Q: The surface this nanobody covers is a patch of helices and adjoining loops on its target, a type II toxin-antitoxin system VapC family toxin from Pseudomonadota.

The target sequence is MLKMTSKAILDTHTFLWFVGGNKAELNQKNISDIEQYANNHSLYLSAISLWEISMLAKKGRITLEIPCLKWIDQAPQMPGLELVPLTPAIAVESAFLPGDFHGDPTDRMIVATARVIQATLITRDVKIINYGQQGYMQTAPL

The starting nanobody is QVQLVETGGGLVQPGGSLRLSCTASGFTFRIFYMTWYRQAPGKQRELVAVISSGGDDTNYTDSVRGRFTISRDNTKNMVYLQMNSLKPEDTAVYYCNVGGFGSWGQGTQVTVSS

A model of the two together, with the target as the first chain:
């Protein structure tokens, strides 16, 4: 009957776990689903996630196997992934999100990106999942 | 340019063993997880095994668990699949994959036949 191509956007931690194959955080179904989106050229990452990864590495919250700039340059170049810049539309959307979403600025920008490009946000963040359950966006909980 | 070259396939009797190798080039191999897939004639390509970028985490599809072992060498940009106790059901073309890149090599044919 009718079928529609879905878009997915990863939040920052999901992207980190996916690239490295973190089995403790992503089960095989999670990985397979993300790979399906990538193979359909429907997988996205917000550019703000690259900044967030850099901050996590600076703070010692994560350890990157290679220098940070090289990691940030190389990891998003996987085929089927599209990096989404902070456009004017996304910037405005992040400030004017409907409902009572009180996430930090980075969460707001990622949520706004998902809303503007009409993508399902793959995440474990309970605040974002709850926001989606209220009807403001599509989420796919890990 | 990403290149994946699978080797080590062949004809083997049931119960036998094979070791598959995949040489990867054209990308920063050590930061990405790696996967083996297989495709039997007339079937969809299916996951066989996954290994994390550091090599410490692995996973296997149920039909090969305990018989196959995935490993990698980040200094040589290689990933391996040790296949033991082979069954006719394992007959397929085997492919390695670079995480979610969707890039496929030519694959290597494994045929398990008595």

Numbering is sequential along each chain, not by an antibody scheme. How should I read the outcomes?

A: Structures and binding effects alike are model predictions, so experiments might disagree. Each step mutates the template, the best nanobody so far, and is compared with it.

Q: Is binding gained or reduced with I31Y, N59E and F101V?

A: Greatly reduced, the model predicts. In the template, CDR1's I31 nestles against target I66, W71, Q74 and A75, CDR2's N59 hydrogen-bonds to target Q28, and CDR3's F101 rests on target M78 and P79. The variant cannot be placed reliably, so its contacts are unknown.

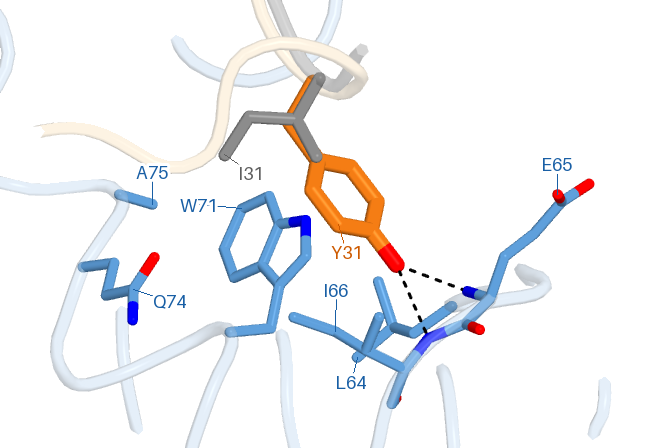
I31Y near target I66, W71, Q74 and A75, with the old side chain gray, the new one orange and target residues blue. Only one of the repeated predictions is pictured each time, with dashes for its possible hydrogen bonds; only those that persist from model to model count as bonds in the text.

Q: What's the effect of F32Y, S53V and G100T?

A: Positive, as modelled. Y32 in CDR1 keeps phenylalanine's contact with target V19 and adds hydrogen bonds to the backbone of target Q74 and A75. V53 in CDR2 loses serine's bond to target E65 but keeps its backbone bond to target G20. T100 in CDR3 reaches target F18 and M78, which glycine did not. Framework Y37 loses its bond to target E35. No mutation can be credited alone, and all three enter the template.

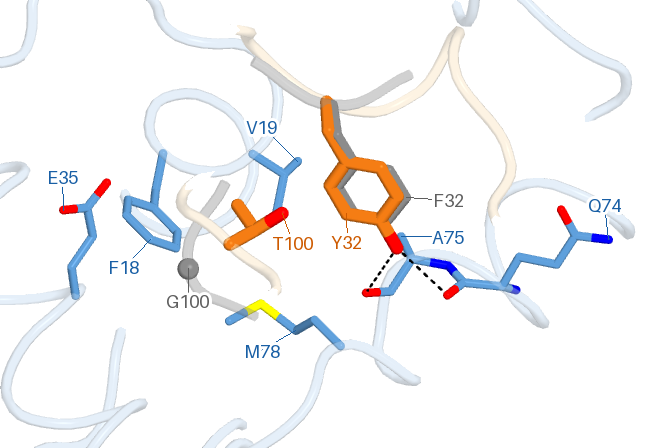
F32Y and G100T among target F18, V19, Q74, A75 and M78.

Q: Does a variant with Y32F, V53F and G99S bind less or more avidly?

A: Far less avidly, by prediction, with no dependable pose. Y32F removes the hydroxyl that reaches the target backbone, V53F puts a ring where valine sits against target G20, and G99S enlarges a CDR3 residue grazing target E35. Any could contribute.

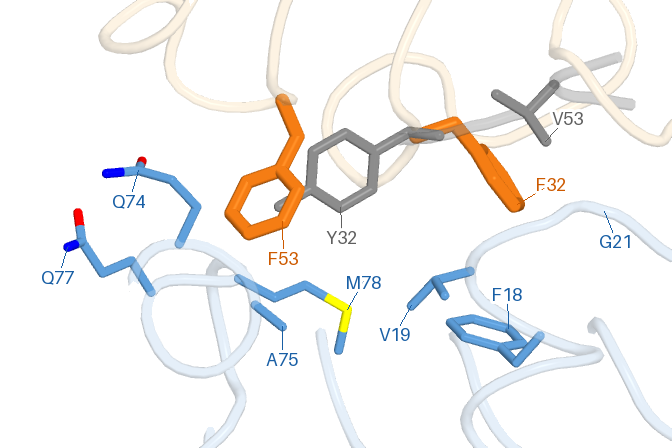
Y32F and V53F with target V19, G21, Q74 and A75.

Q: Does T100D favour or disfavour binding?

A: It strongly disfavours predicted binding. Threonine's contacts with target F18 and M78 disappear and the nanobody shifts. Aspartate hydrogen-bonds to target N39 but lies close to target E35, so repulsion between the acids probably adds to the cost.

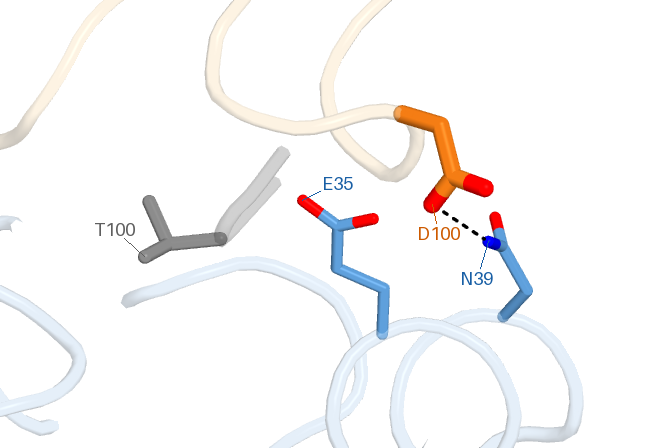
T100D near target E35 and N39, with the old binder laid onto the new pose.

Q: Is binding gained or reduced with R30N?

A: Gained, in the model. This CDR1 position touches target I66 with either side chain, and the binder's V53 now also touches target E65. A shorter, neutral residue may let the loops settle closer, though the contacts explain little. N30 joins the template.

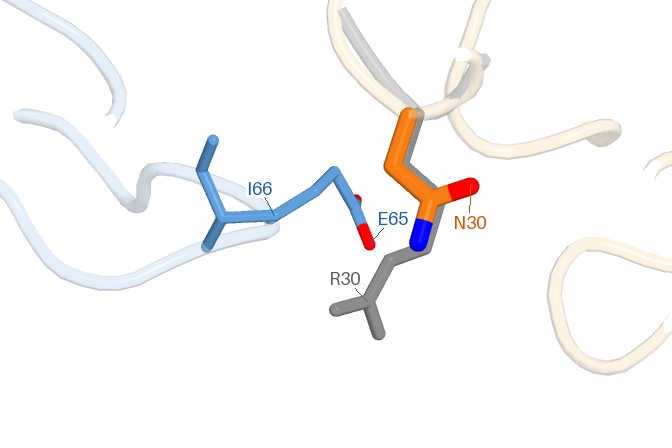
R30N beside target E65 and I66.

Q: What's the effect of Y33R?

A: Negative, by prediction. CDR1's Y33 lies against target F18, G21 and I31, hydrogen-bonds to target E35 and makes a backbone bond with target V19. Arginine keeps most of this and forms a salt bridge with E35, but loses target I31. Despite some new contacts nearby, the binder's I31, Y32 and V50 lose links to target V19, Q74 and K23, respectively. Charge pairing apparently cannot replace the ring's fit.

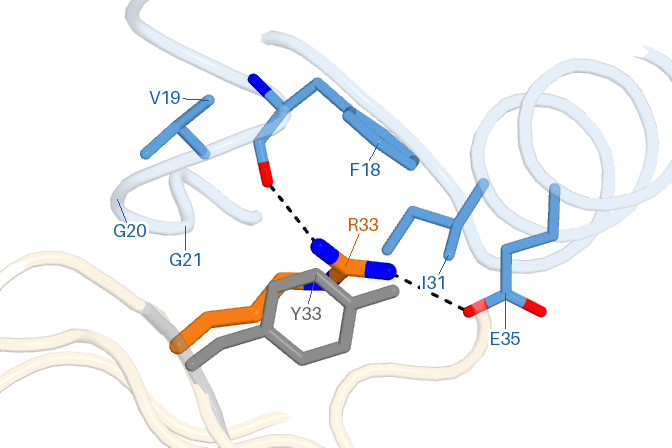
Y33R among target F18, V19, G21, I31 and E35.

Q: Would Y33F, S52A and D57E bind less or more avidly?

A: Much less avidly is the expectation, and the placement is uncertain. Phenylalanine lacks the hydroxyl that bonds to target E35. In CDR2, S52 only brushes target G20 and G21, while D57 bonds to the backbone of target K23, a fit that longer glutamate might alter.

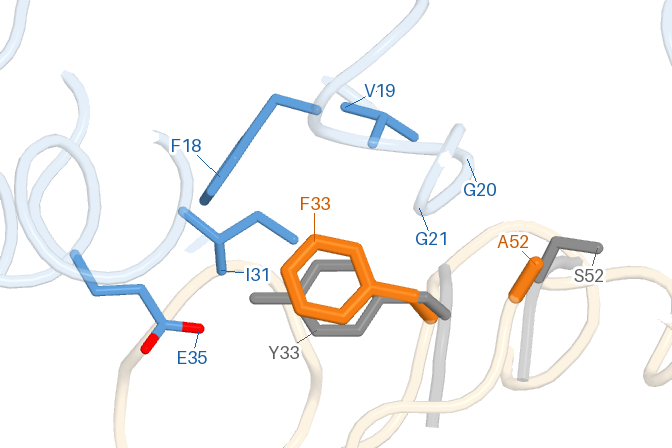
Y33F and S52A near target G20, G21 and E35.

Q: Do Y33V, F101Y and G102R favour or disfavour binding?

A: They heavily disfavour computed binding, and no clear pose emerges. Valine lacks tyrosine's reach, F101Y adds a hydroxyl beside the nonpolar target M78 and P79, and G102R puts a long, charged chain where CDR3 skims target N39.

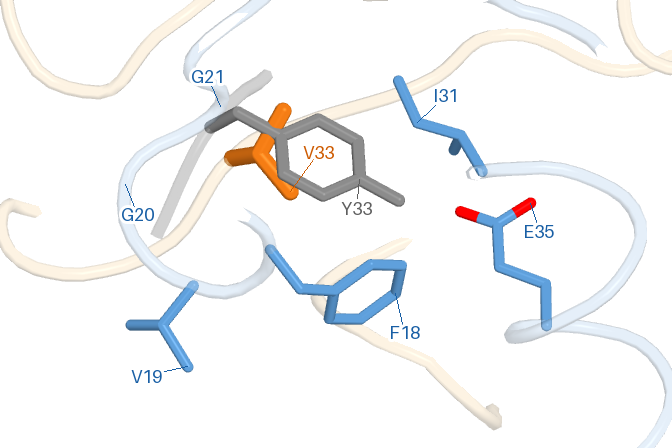
Y33V with target F18, G21, I31 and E35.

Q: Is binding gained or reduced with Y33V, S52A and D57Y?

A: Sharply reduced, the model suggests, without settling on a pose. Besides losing the ring at 33 and the hydroxyl at 52, this variant gives up an acid beside the positively charged target K23.

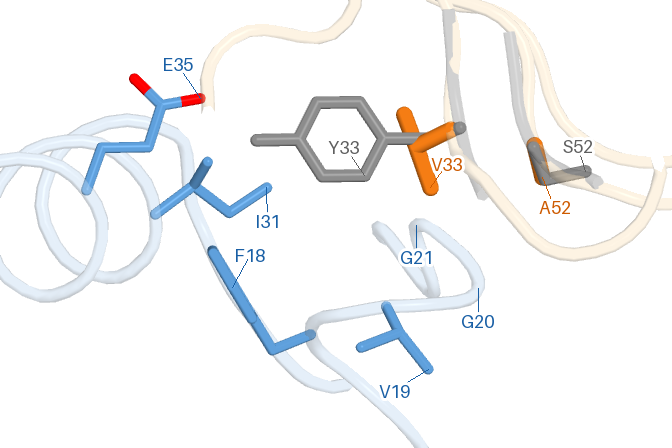
Y33V and S52A near target F18, G20 and G21, with the variant laid onto the earlier design's pose.

Q: What's the effect of Y33V, S52D and G102T?

A: Strongly negative in the prediction, with no trustworthy placement. S52D brings charge near target G20 and G21, and G102T may stiffen CDR3. Valine at 33 is a recurring suspect, but it never appears alone.

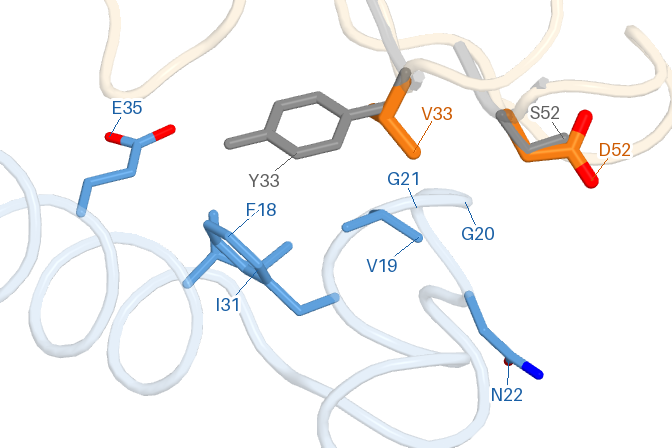
Y33V and S52D near target G20, G21 and N22, with the variant laid onto the earlier design's pose.

Q: Does the I31F, D57S and N59S variant bind less or more avidly?

A: Far less avidly, as computed, and its pose is unresolved. The binder's I31 fits among target V19, I66, W71, Q74 and A75, where a ring may be too bulky, as tyrosine may be in the first step. The serines also shorten two side chains near target K23.

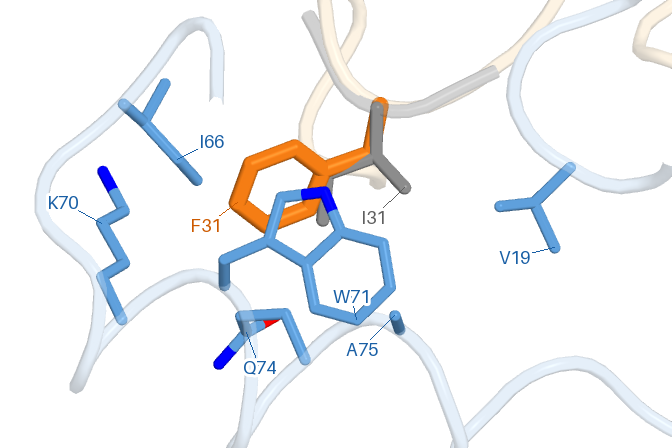
I31F among target V19, I66, W71 and A75, with the variant laid onto the earlier design's pose.

Q: Do Y32I, D57E and G102F favour or disfavour binding?

A: They markedly disfavour predicted binding, leaving the pose in doubt. Isoleucine cannot make tyrosine's bonds to target Q74 and A75, and the other mutations add bulk near target K23 and N39.

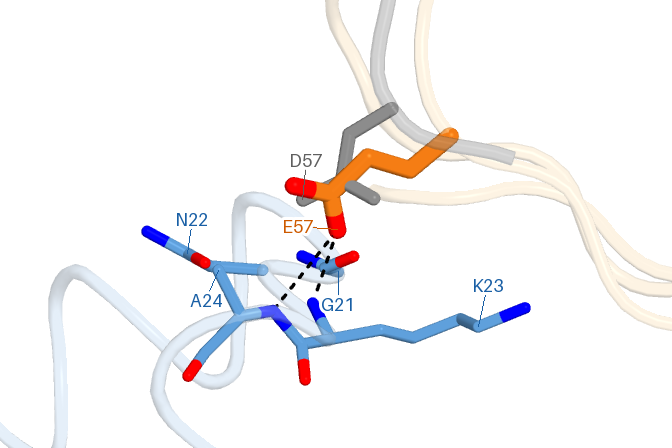
D57E beside target N22, K23 and A24.

Q: Is binding gained or reduced with Y32H, Y33S and S52D?

A: Greatly reduced, by prediction, with no reliable complex. Both CDR1 tyrosines give way to shorter residues, which probably cannot span from target V19 to Q74 or from target F18 to E35. The new acid at 52 may also matter.

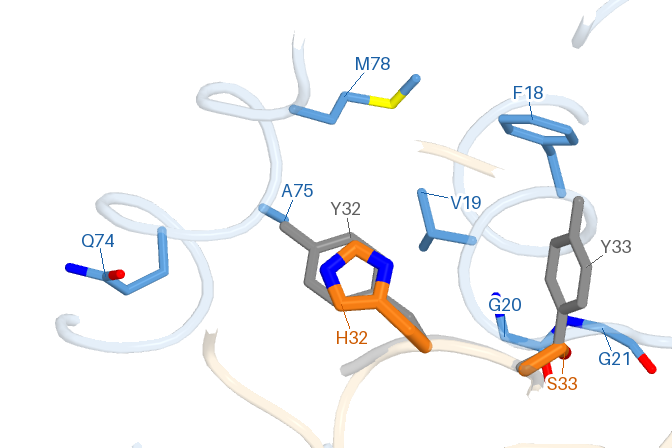
Y32H and Y33S near target F18, V19 and Q74, with the variant laid onto the earlier design's pose.

Q: What's the effect of Y33F, G99A and G102L?

A: Very negative, as modelled, and the contacts cannot be read with confidence. The hydroxyl facing target E35 goes, along with two CDR3 glycines that hardly touch the target but may let the loop bend.

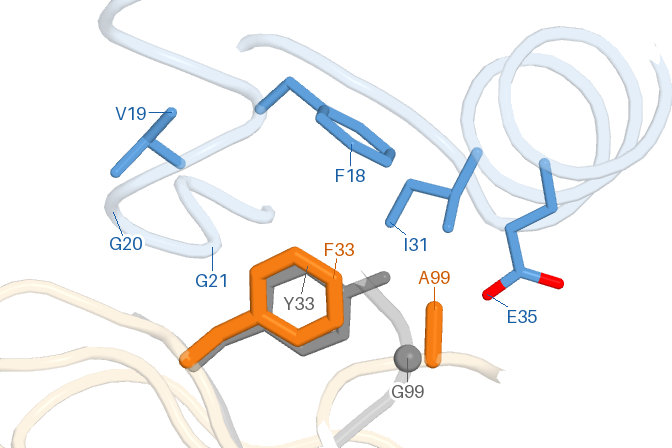
Y33F and G99A near target F18, I31 and E35.

Q: Would D57E, G99K and T100L bind less or more avidly?

A: Much less avidly, the model predicts. E57 bonds to the backbone of target A24 as well as K23, K99 touches target E35, and L100 adds E35 to threonine's contacts. However, the binder's Y33, L47 and V50 lose target I31, Q28 and K23, respectively. The larger side chains may ease that flank away.

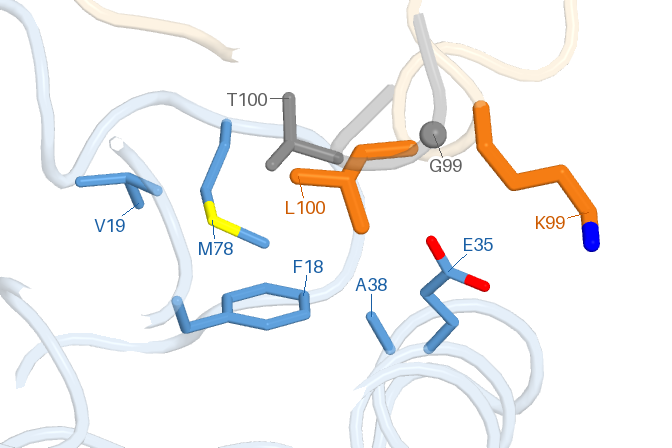
G99K and T100L with target F18, E35 and M78.

Q: Do T28N, Y32K and Y33E favour or disfavour binding?

A: They strongly disfavour computed binding, with no credible pose. CDR1's T28 hydrogen-bonds to target Q74, which asparagine may not reproduce. Both tyrosines become charged residues, and glutamate at 33 could repel target E35.

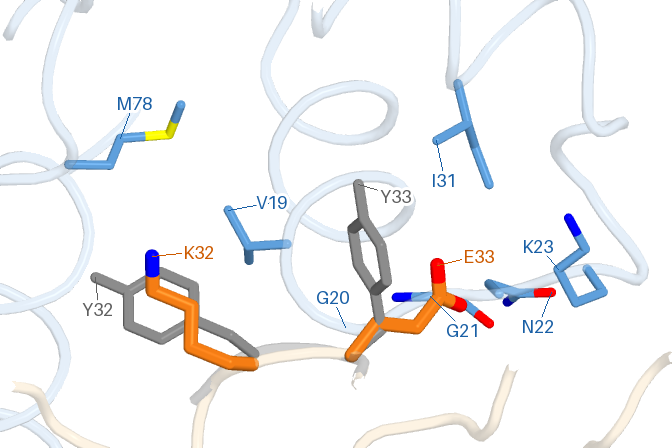
Y32K and Y33E near target V19, G21 and I31, with the variant laid onto the earlier design's pose.

Q: Which design is best overall?

A: The template carrying R30N, F32Y, S53V and G100T, which has a confidently modelled interface and is predicted to bind far better than the start.

Its sequence is QVQLVETGGGLVQPGGSLRLSCTASGFTFNIYYMTWYRQAPGKQRELVAVISVGGDDTNYTDSVRGRFTISRDNTKNMVYLQMNSLKPEDTAVYYCNVGTFGSWGQGTQVTVSS

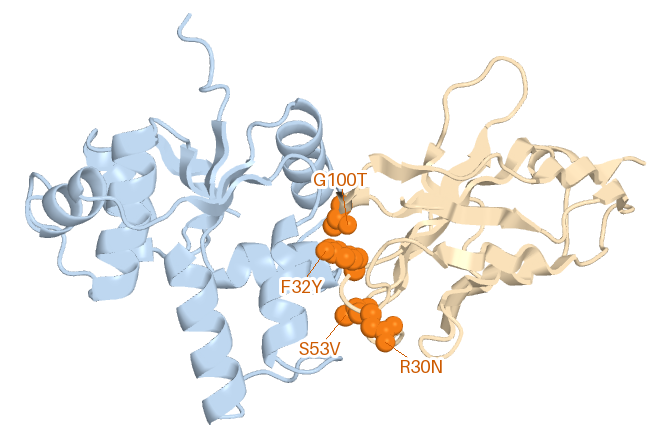
The whole final complex, with the target pale blue, the binder pale orange and side chains that differ from the start as orange spheres.

Q: What does this target want from a binder?

A: The predictions favour an interface centred on CDR1. They keep a branched, nonpolar residue at 31 against target V19, I66 and W71, and tyrosines at 32 and 33, whose rings pack while their hydroxyls reach the target's Q74 and A75 backbone and its E35. Beside these, T28 bonds to target Q74, and asparagine is preferred to arginine at 30.

In CDR2, the favoured design sets compact V53 against target G20 and D57 against target K23. In CDR3, small, neutral T100 and aromatic F101 cover target F18, M78 and P79.

The clearest things to avoid are an acid at 100 and arginine at 33. Rings at 31, other replacements for the tyrosines and side chains at glycines 99 and 102 also fare poorly in the predictions, but only alongside other mutations, so those warnings are less certain.